The binder covers a mostly helical surface on an antibiotic biosynthesis monooxygenase from Pseudonocardiaceae, where a nonpolar patch lies among polar side chains.

Target sequence: MPHGRCVIYSFAGDEQEMIAKAKAGVLPLMQAQPGYLAYGVMTQEGKIISMSAWASQAEAEAADEVARQWAKDNIDATVLERFVGEYAWLDIGQQ

Starting binder, a 117-residue nanobody: QWQLVESGGGLVQAGGSLRLSCTASGFIVSERVIGWYRQTAGNEREWVAFIYPNGYTLYADSVKGRFTISRDNAKNTVYLQMNSLKPEDTAVYYCAAYDEDTRRWSWGQGTPVTVSS

The two are predicted to dock like this:
């Protein structure tokens, strides 16, 4: 079953700049990790919500390490909440 | 066509050092996110290090303080300096570069490294 990782951060600074920095800086890293299924970032009310889907728990945890290392140095943000779990179901739409 | 060619792998004793090279053609290394991965038989590729266009570097915890990623833009080449090598560093090492236009990684064919105890 696919596994999800969702991390909510508080942030400071320009929202558009932060979104662009995450897309250029971390999206490629997630795409390189084994088991990659999907990744998205959204913001709301000074929060960054980072959500990803992985083929297994181990792969989700490995990807979490890469993302955490990047975020520590590149986003002036504090982890508010962290969720890791198995999807009861996941359906990703087509283009 | 993007190409990446790794070299510098070989056999080394534990505690020793090696420098891997990745020479690129078809793109400029200083304009891309470039990384090193490694793979042992029966396992998935494991992330080692990334270098970004602005020179920022990122390392896996297992190699921090021992490995250094760098580049020589005049030679269009990225390096992985591996010091204090351990038997668990034995793997085939792959260089990879991210193509933002296709949103895909291009991979080299790999260079084997064996660290004997």
């Amino acid at each position: 079953m696919p596994h999800g990782r969702c991390v909510i951060y508080s942030f400071a600074g320009d929202e558009q700049e932060m979104i662009a920095k995450a897309k250029a800086g971390v999206l490629p890293l997630m795409q390189a990790q084994p088991g990659y299924l999907a990744y998205g970032v959204m913001t709301q009310e000074g929060k960054i919500i980072s959500m990803s889907a992985w083929a297994s728990q181990a792969e989700a945890e490995a990807a979490d390490e890469v993302a955490r290392q990047w975020a520590k140095d590149n986003i002036d943000a504090t982890v508010l909440e962290r969720f890791v779990g198995e999807y009861a179901w996941l359906d990703i739409g087509q283009q | 066509q993007w190409q990446l060619v790794e070299s510098g792998g070989g056999l080394v004793q534990a505690g020793g050092s090696l420098r891997l090279s990745c020479t690129a053609s078809g793109f400029i290394v200083s304009e891309r996110v470039i990384g090193w991965y490694r793979q042992t038989a029966g396992n998935e590729r494991e992330w080692v290090a990334f270098i970004y266009p602005n020179g920022y570097t990122l390392y896996a915890d297992s190699v921090k303080g021992r490995f250094t990623i760098s580049r020589d833009n005049a030679k269009n080449t990225v390096y992985l300096q591996m010091n204090s090598l351990k038997p668990e560093d034995t793997a085939v090492y792959y260089c990879a570069a991210y193509d933002e236009d296709t949103r895909r990684w291009s991979w080299g064919q790999g260079t084997p490294v064996t660290v004997s105890s």

All structures and binding effects here are computed, and none is measured. Numbering is sequential along each chain, and every mutation is in the binder.

At the start, Phe50 and Tyr52 in the binder's CDR2 loop rest against the target's Leu29, while its Tyr56 and Leu58 meet the target helix bearing Trp70. In CDR3, Tyr98 and Trp105 cover the target's Pro28 and Gln31. Framework residues, including Tyr37 and Trp47, extend the interface.

## Position 54

Is the Asn54 to Asp variant predicted to bind more tightly or more loosely than the start?

More tightly, by prediction, and it becomes the working design. Neither side chain at this CDR2 position touches the target steadily, so contacts do not explain the gain.

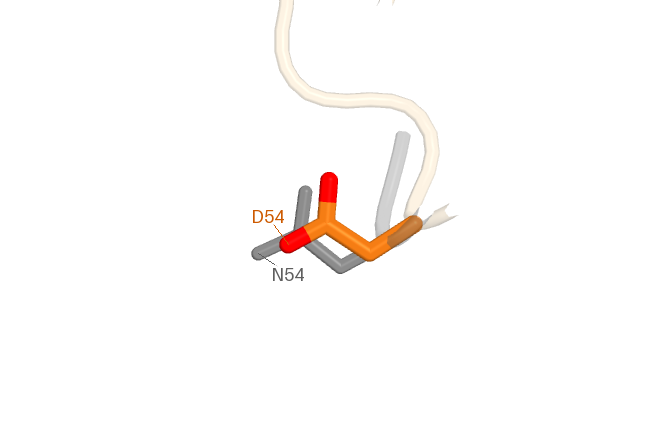
Asn54 to Asp, with the old side chain gray and the new one orange; target residues, blue in close-ups, are too distant to appear. Throughout, dashed lines are the polar contacts of just the one model drawn; the discussion ignores those that don't recur across predictions.

## Positions 33, 100 and 103

Would you agree that Val33 to Ile, Glu100 to Asp and Arg103 to Gly make a better predicted binder?

Yes, modelled binding improves, and all three are carried forward. In CDR1, Val33 only grazes the target's Leu29, whereas the longer Ile settles against its Pro28. Position 100 makes no steady contact, and 103 remains marginal. Better nonpolar packing may help, but no mutation is isolated.

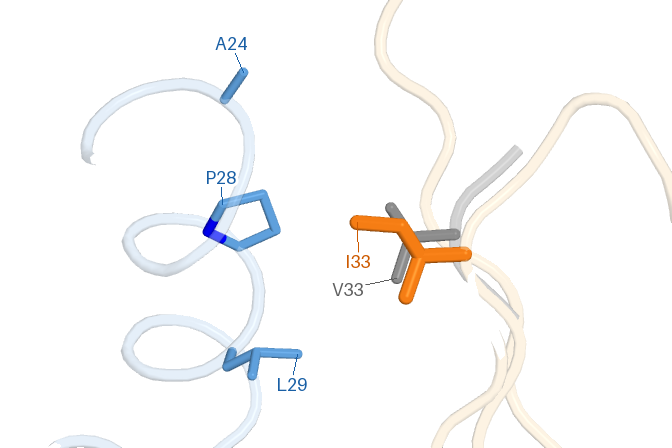
Val33 to Ile beside the target's Ala24, Pro28 and Leu29.

## Positions 50, 52 and 103

Do Phe50 to Ser, Tyr52 to Trp and Gly103 to Asp weaken or strengthen predicted binding?

They weaken it greatly in the model. Trp52 keeps tyrosine's contacts, but small, polar Ser50 nearly loses the target's Leu29, a plausible cost. Asp103 has no steady partner, and the binder's Tyr37 lets go of the target's Gln33.

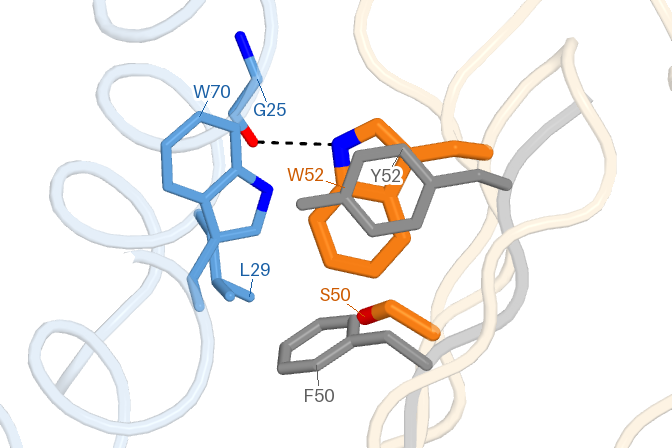
Tyr52 to Trp and Phe50 to Ser near the target's Gly25, Leu29 and Trp70.

## Positions 34, 98 and 104

What do Ile34 to Met, Tyr98 to Arg and Arg104 to Lys do to the predicted grip?

The computed grip strengthens, and all three join the working design. Like tyrosine, Arg98 lies against the target's Pro28 and hydrogen-bonds to its Gln31. Positions 34 and 104 make no lasting contact, leaving the gain unexplained.

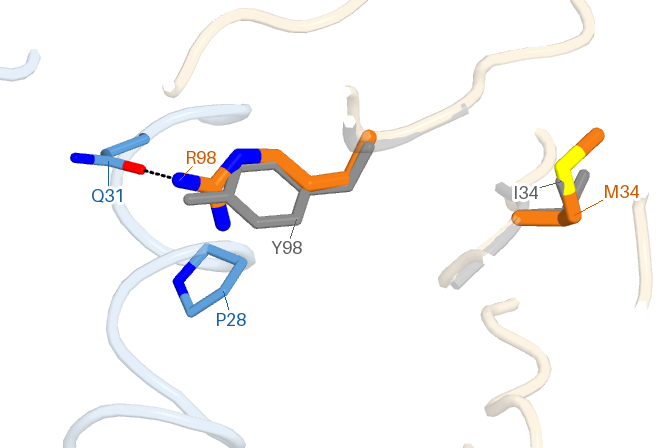
Tyr98 to Arg and Ile34 to Met, with the target's Pro28 and Gln31.

## Positions 52, 54 and 98

With Tyr52 to Phe, Asp54 to Asn and Arg98 to Tyr, is predicted binding tighter or looser?

It is predicted to be far looser, with no reliable placement on the target. Phe lacks the hydroxyl that bonds to the target's Gly25 backbone, and the other two mutations undo adopted changes. Their effects cannot be separated.

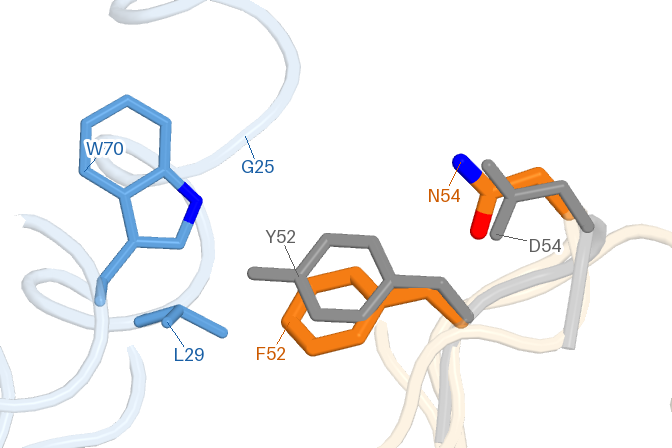
Tyr52 to Phe and Asp54 to Asn, overlaid on the earlier pose with the target's Gly25, Leu29 and Trp70.

## Positions 50, 98 and 105

Is it fair to expect a better binder from Phe50 to Trp, Arg98 to Ile and Trp105 to Met?

No, computed binding is much worse, and no convincing pose emerges. Ile cannot supply arginine's hydrogen bond to the target's Gln31, Met removes a broad ring from its Pro28 and Ala32, and Trp may crowd its Leu29. Any of these could contribute.

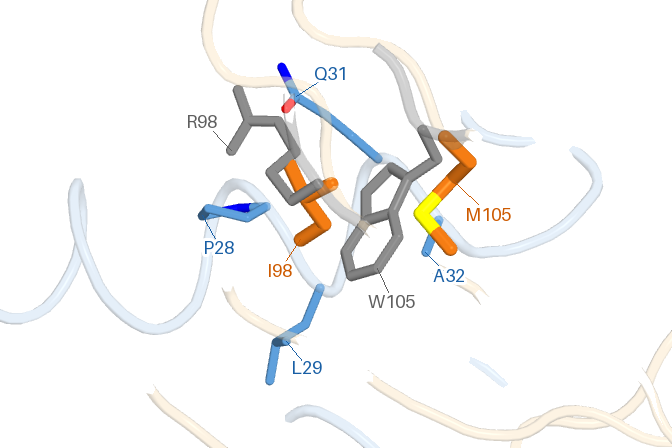
Arg98 to Ile and Trp105 to Met, overlaid on the earlier pose with the target's Pro28, Gln31 and Ala32.

## Lysine at 98

Does Arg98 to Lys weaken or strengthen predicted binding?

Predicted binding weakens sharply. Lys keeps the positive charge and still meets the target's Pro28, but loses the hydrogen bond to its Gln31, suggesting that charge alone is insufficient. A new salt bridge from the binder's Asp61 to the target's Arg68 does not compensate.

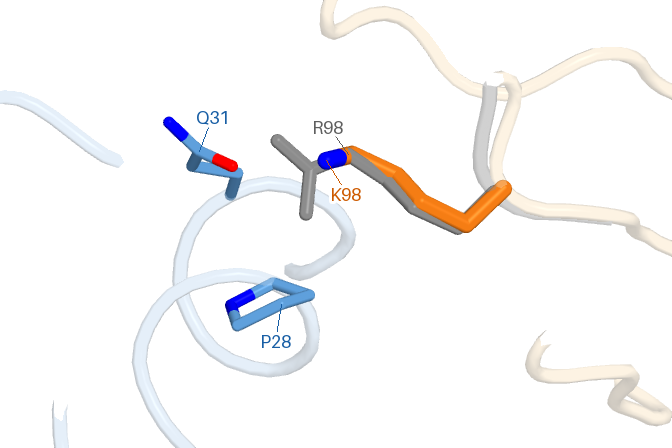
Arg98 to Lys beside the target's Pro28 and Gln31.

## Positions 32, 33 and 58

How do Arg32 to Glu, Ile33 to Leu and Leu58 to Ala affect the modelled grip?

The predicted grip is essentially unchanged, so the working design stays. Ala58 gives up leucine's packing against the target's Gln69 and Trp70, Leu33 still meets its Pro28, and position 32 has no steady partner. The binder shifts, and its Trp47 gains the target's Leu29, Ala32 and Gln33 as its Tyr37 loses the latter two, perhaps an even trade overall.

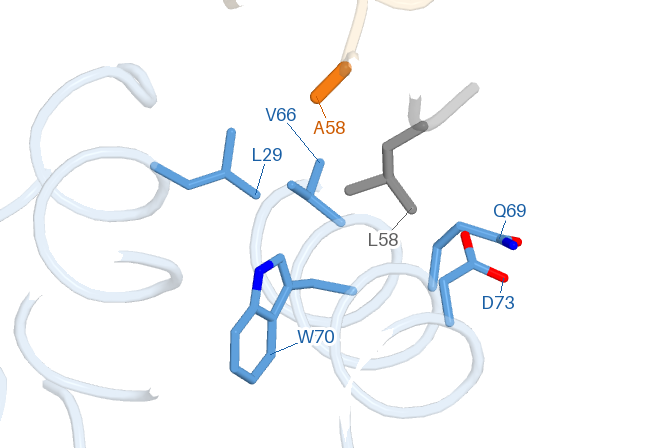
Leu58 to Ala near the target's Leu29, Gln69 and Trp70.

## Positions 54, 56 and 98

Should we expect tighter or looser binding from Asp54 to Asn, Tyr56 to Lys and Arg98 to Tyr?

Much looser binding is predicted, without a dependable pose. Tyr56 hydrogen-bonds to the target's Asp73 and Asn74, and flexible Lys may replace it poorly despite a charge that complements aspartate. The two reversions could also matter.

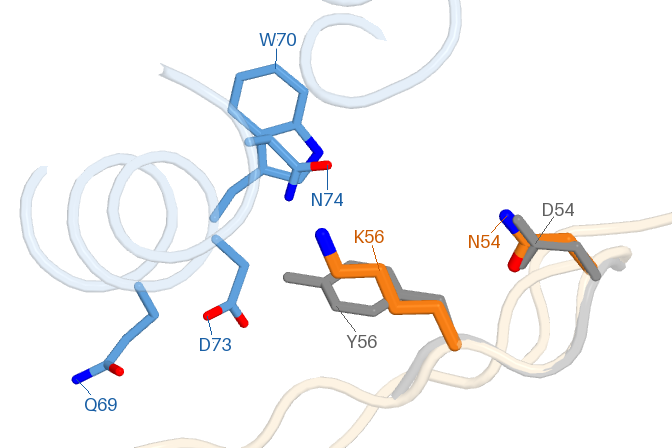
Tyr56 to Lys and Asp54 to Asn, overlaid on the earlier pose with the target's Asp73 and Asn74.

## Positions 52, 98 and 103

Would you agree that Tyr52 to Phe, Arg98 to Tyr and Gly103 to Arg improve predicted binding?

No, it is computed to be about equal, and none is kept. Phe52 loses the hydrogen bond but still lies against the target's Gly25 and Leu29. Tyr98 preserves the bond to the target's Gln31, which Arg103 only brushes. In this combination, the hydroxyl at 52 seems dispensable.

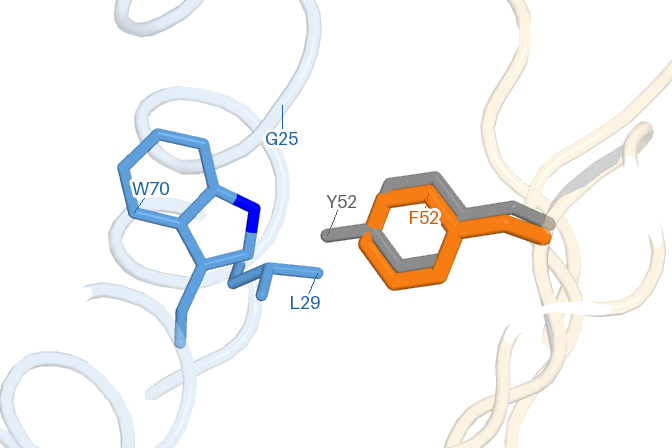
Tyr52 to Phe beside the target's Gly25, Leu29 and Trp70.

## Positions 50, 56 and 103

Do Phe50 to Gly, Tyr56 to Asn and Gly103 to Tyr weaken or strengthen modelled binding?

Modelled binding weakens severely, and the pose is uncertain. The variant removes rings from the target's Leu29 and Asp73 while adding one at the margin. The lost packing is a likely cause, though not an isolated one.

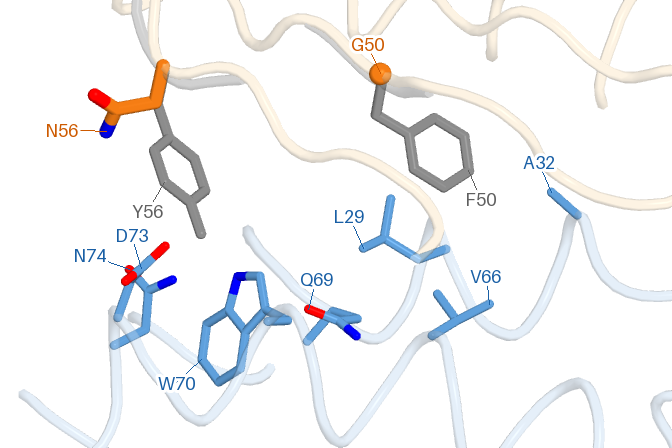
Tyr56 to Asn and Phe50 to Gly, overlaid on the earlier pose with the target's Leu29, Asp73 and Asn74.

## Arginine at 52

What does Tyr52 to Arg do to the predicted grip?

The computed grip is far weaker, with no trustworthy pose. A flexible, charged chain probably suits the target's Gly25 and Leu29 less well than a flat ring does.

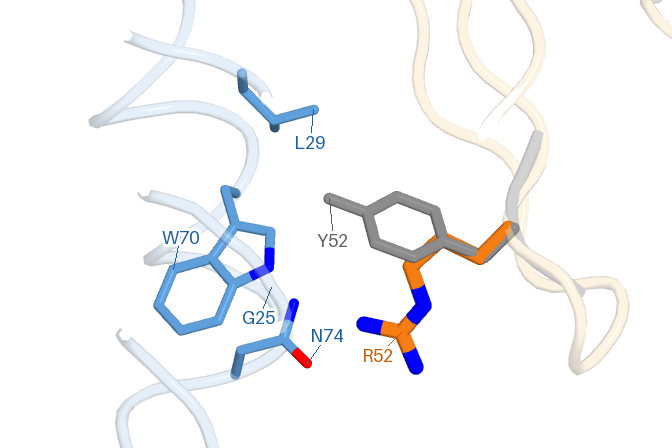
Tyr52 to Arg, overlaid on the earlier pose with the target's Gly25, Leu29 and Trp70.

## Positions 56, 58 and 98

With Tyr56 to Leu, Leu58 to Thr and Arg98 to Gln, is computed binding tighter or looser?

Far looser, by prediction, and the binder cannot be placed with confidence. Leu56 cannot reproduce the hydrogen bonds to the target's Asp73 and Asn74, Thr58 offers its Trp70 less nonpolar surface, and Gln98 may fall short of its Gln31. Which matters most is unknown.

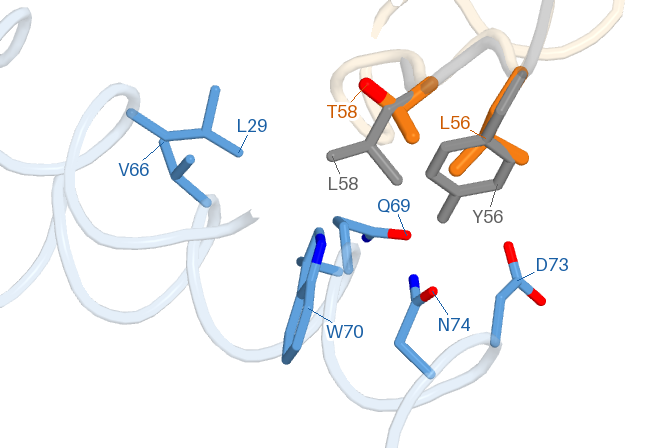
Leu58 to Thr and Tyr56 to Leu, overlaid on the earlier pose with the target's Trp70, Asp73 and Asn74.

## Positions 52, 58 and 98

Is it fair to expect better binding from Tyr52 to Phe, Leu58 to Ile and Arg98 to Tyr?

No, predicted binding is far worse. Ile58 and Tyr98 keep their predecessors' partners, but Phe52 trades the target's Leu29 for its Trp70 and loses the backbone bond. The binder's Tyr56 also loses its bond to the target's Asn74. Since Phe52 and Tyr98 are tolerated alongside Leu58 and Arg103, either isoleucine's shape or the absence of Arg103 may matter.

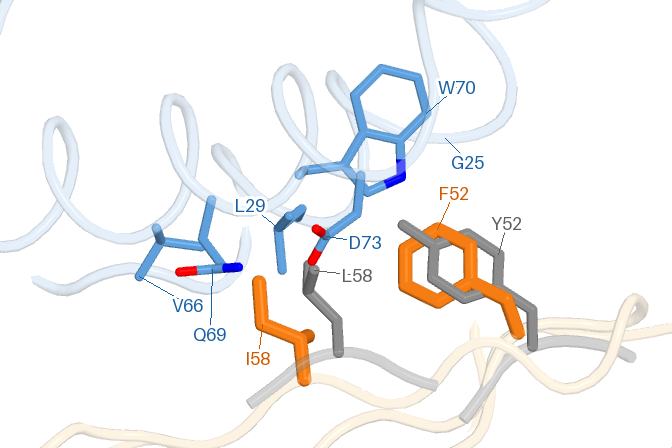
Leu58 to Ile and Tyr52 to Phe near the target's Gly25, Leu29, Gln69 and Trp70.

## Methionine at 52

Does Tyr52 to Met weaken or strengthen predicted binding?

It weakens it greatly in the model, leaving no credible pose. Met is nonpolar but has neither ring nor hydroxyl, so greasiness alone seems insufficient against the target's Gly25 and Leu29.

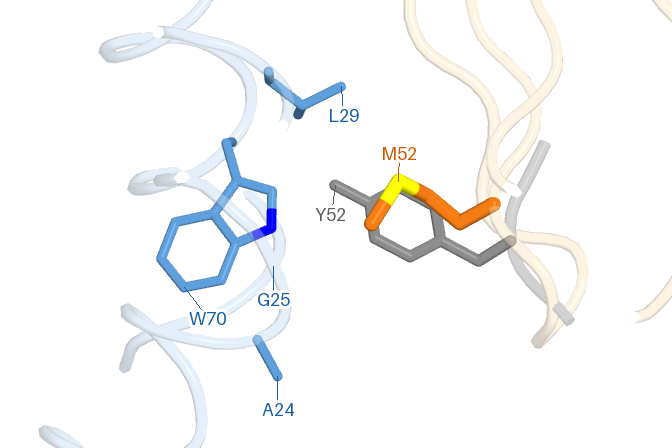
Tyr52 to Met with the target's Ala24, Gly25, Leu29 and Trp70.

## Histidine at 52

How does Tyr52 to His affect the modelled grip?

The predicted grip becomes much weaker. His still touches the target's Leu29 and hydrogen-bonds to its Gly25 backbone, but no longer packs against that glycine. The binder's Trp47 also loses the target's Gln69. The hydrogen bond apparently cannot make up for a smaller, more polar ring.

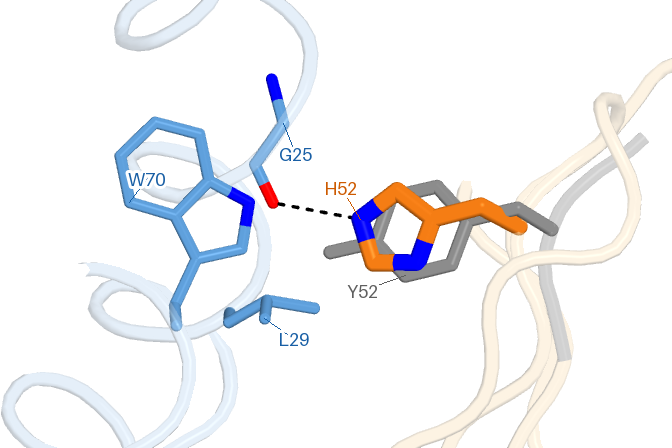
Tyr52 to His beside the target's Gly25, Leu29 and Trp70.

## Positions 52, 98 and 99

Should we expect tighter or looser binding from Tyr52 to Leu, Arg98 to Tyr and Asp99 to Asn?

Computed binding is much looser. Leu52 only skims the target's Leu29 and Trp70, Tyr98 keeps arginine's partners, and position 99 makes no steady contact. Among other rearrangements, the binder's Tyr56 swaps a hydrogen bond to the target's Asn74 for one to its Gln69 backbone. The missing ring at 52 is a plausible cause.

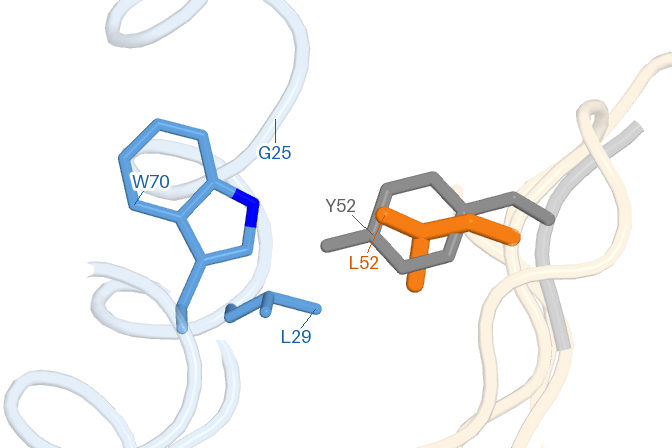
Tyr52 to Leu near the target's Gly25, Leu29 and Trp70.

## Methionine at 50

Would you agree that Phe50 to Met makes a better predicted binder?

No, modelled binding is far worse. Met still meets the target's Leu29, though the binder's Trp105 loses its packing against the target's Gln31. These contacts explain little of so large a drop; the rigid ring may help brace the interface.

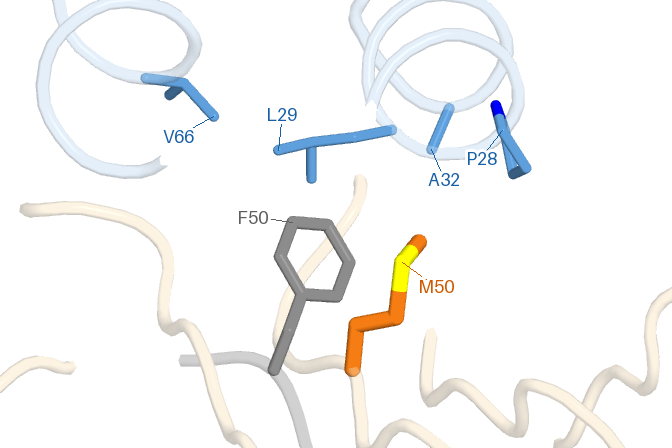
Phe50 to Met near the target's Pro28, Leu29, Ala32 and Val66.

## Valine at 98

Does Arg98 to Val weaken or strengthen predicted binding?

Predicted binding falls steeply, and no reliable pose is found. Short, nonpolar Val cannot replace the hydrogen bond to the target's Gln31 and may struggle to reach its Pro28.

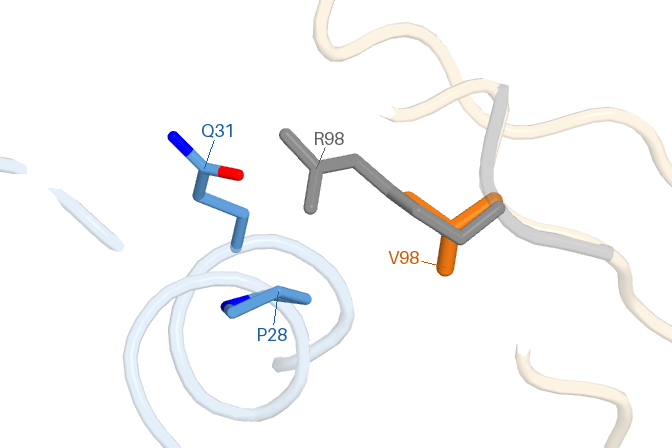
Arg98 to Val, overlaid on the earlier pose with the target's Pro28 and Gln31.

## What does this target want?

The best design is the fourth variant, carrying Val33 to Ile, Ile34 to Met, Asn54 to Asp, Tyr98 to Arg, Glu100 to Asp, Arg103 to Gly and Arg104 to Lys. It is predicted to bind far better than the start, with moderate confidence in its interface.

Final sequence: QWQLVESGGGLVQAGGSLRLSCTASGFIVSERIMGWYRQTAGNEREWVAFIYPDGYTLYADSVKGRFTISRDNAKNTVYLQMNSLKPEDTAVYYCAARDDDTGKWSWGQGTPVTVSS

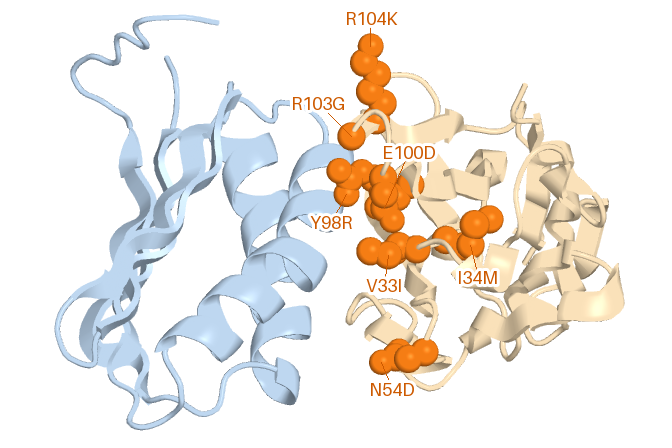
The final complex, with the target pale blue, the binder pale orange and side chains that differ from the start as orange spheres.

The predictions favor aromatic rings over the target's Gly25 and Leu29: Phe at binder position 50 and Tyr at 52, where Phe holds up in only one combination. At 98 they favor a side chain that both covers the target's Pro28 and hydrogen-bonds to its Gln31, as Arg and Tyr do. Asp54 is favored for reasons the contacts do not reveal.

The binder's Ile33 and Trp105 also cover the target's Pro28, its Tyr56 bonds to the target's Asp73 and Asn74, and its Leu58 meets the target's Trp70, though these positions change only in groups. Framework Tyr37 and Trp47 add contacts but are never mutated.

The predictions argue against Met at 50, against Arg, Met or His at 52, and against Lys or Val at 98. On this surface, preserving only a side chain's charge, greasiness or hydrogen bond appears insufficient without its shape.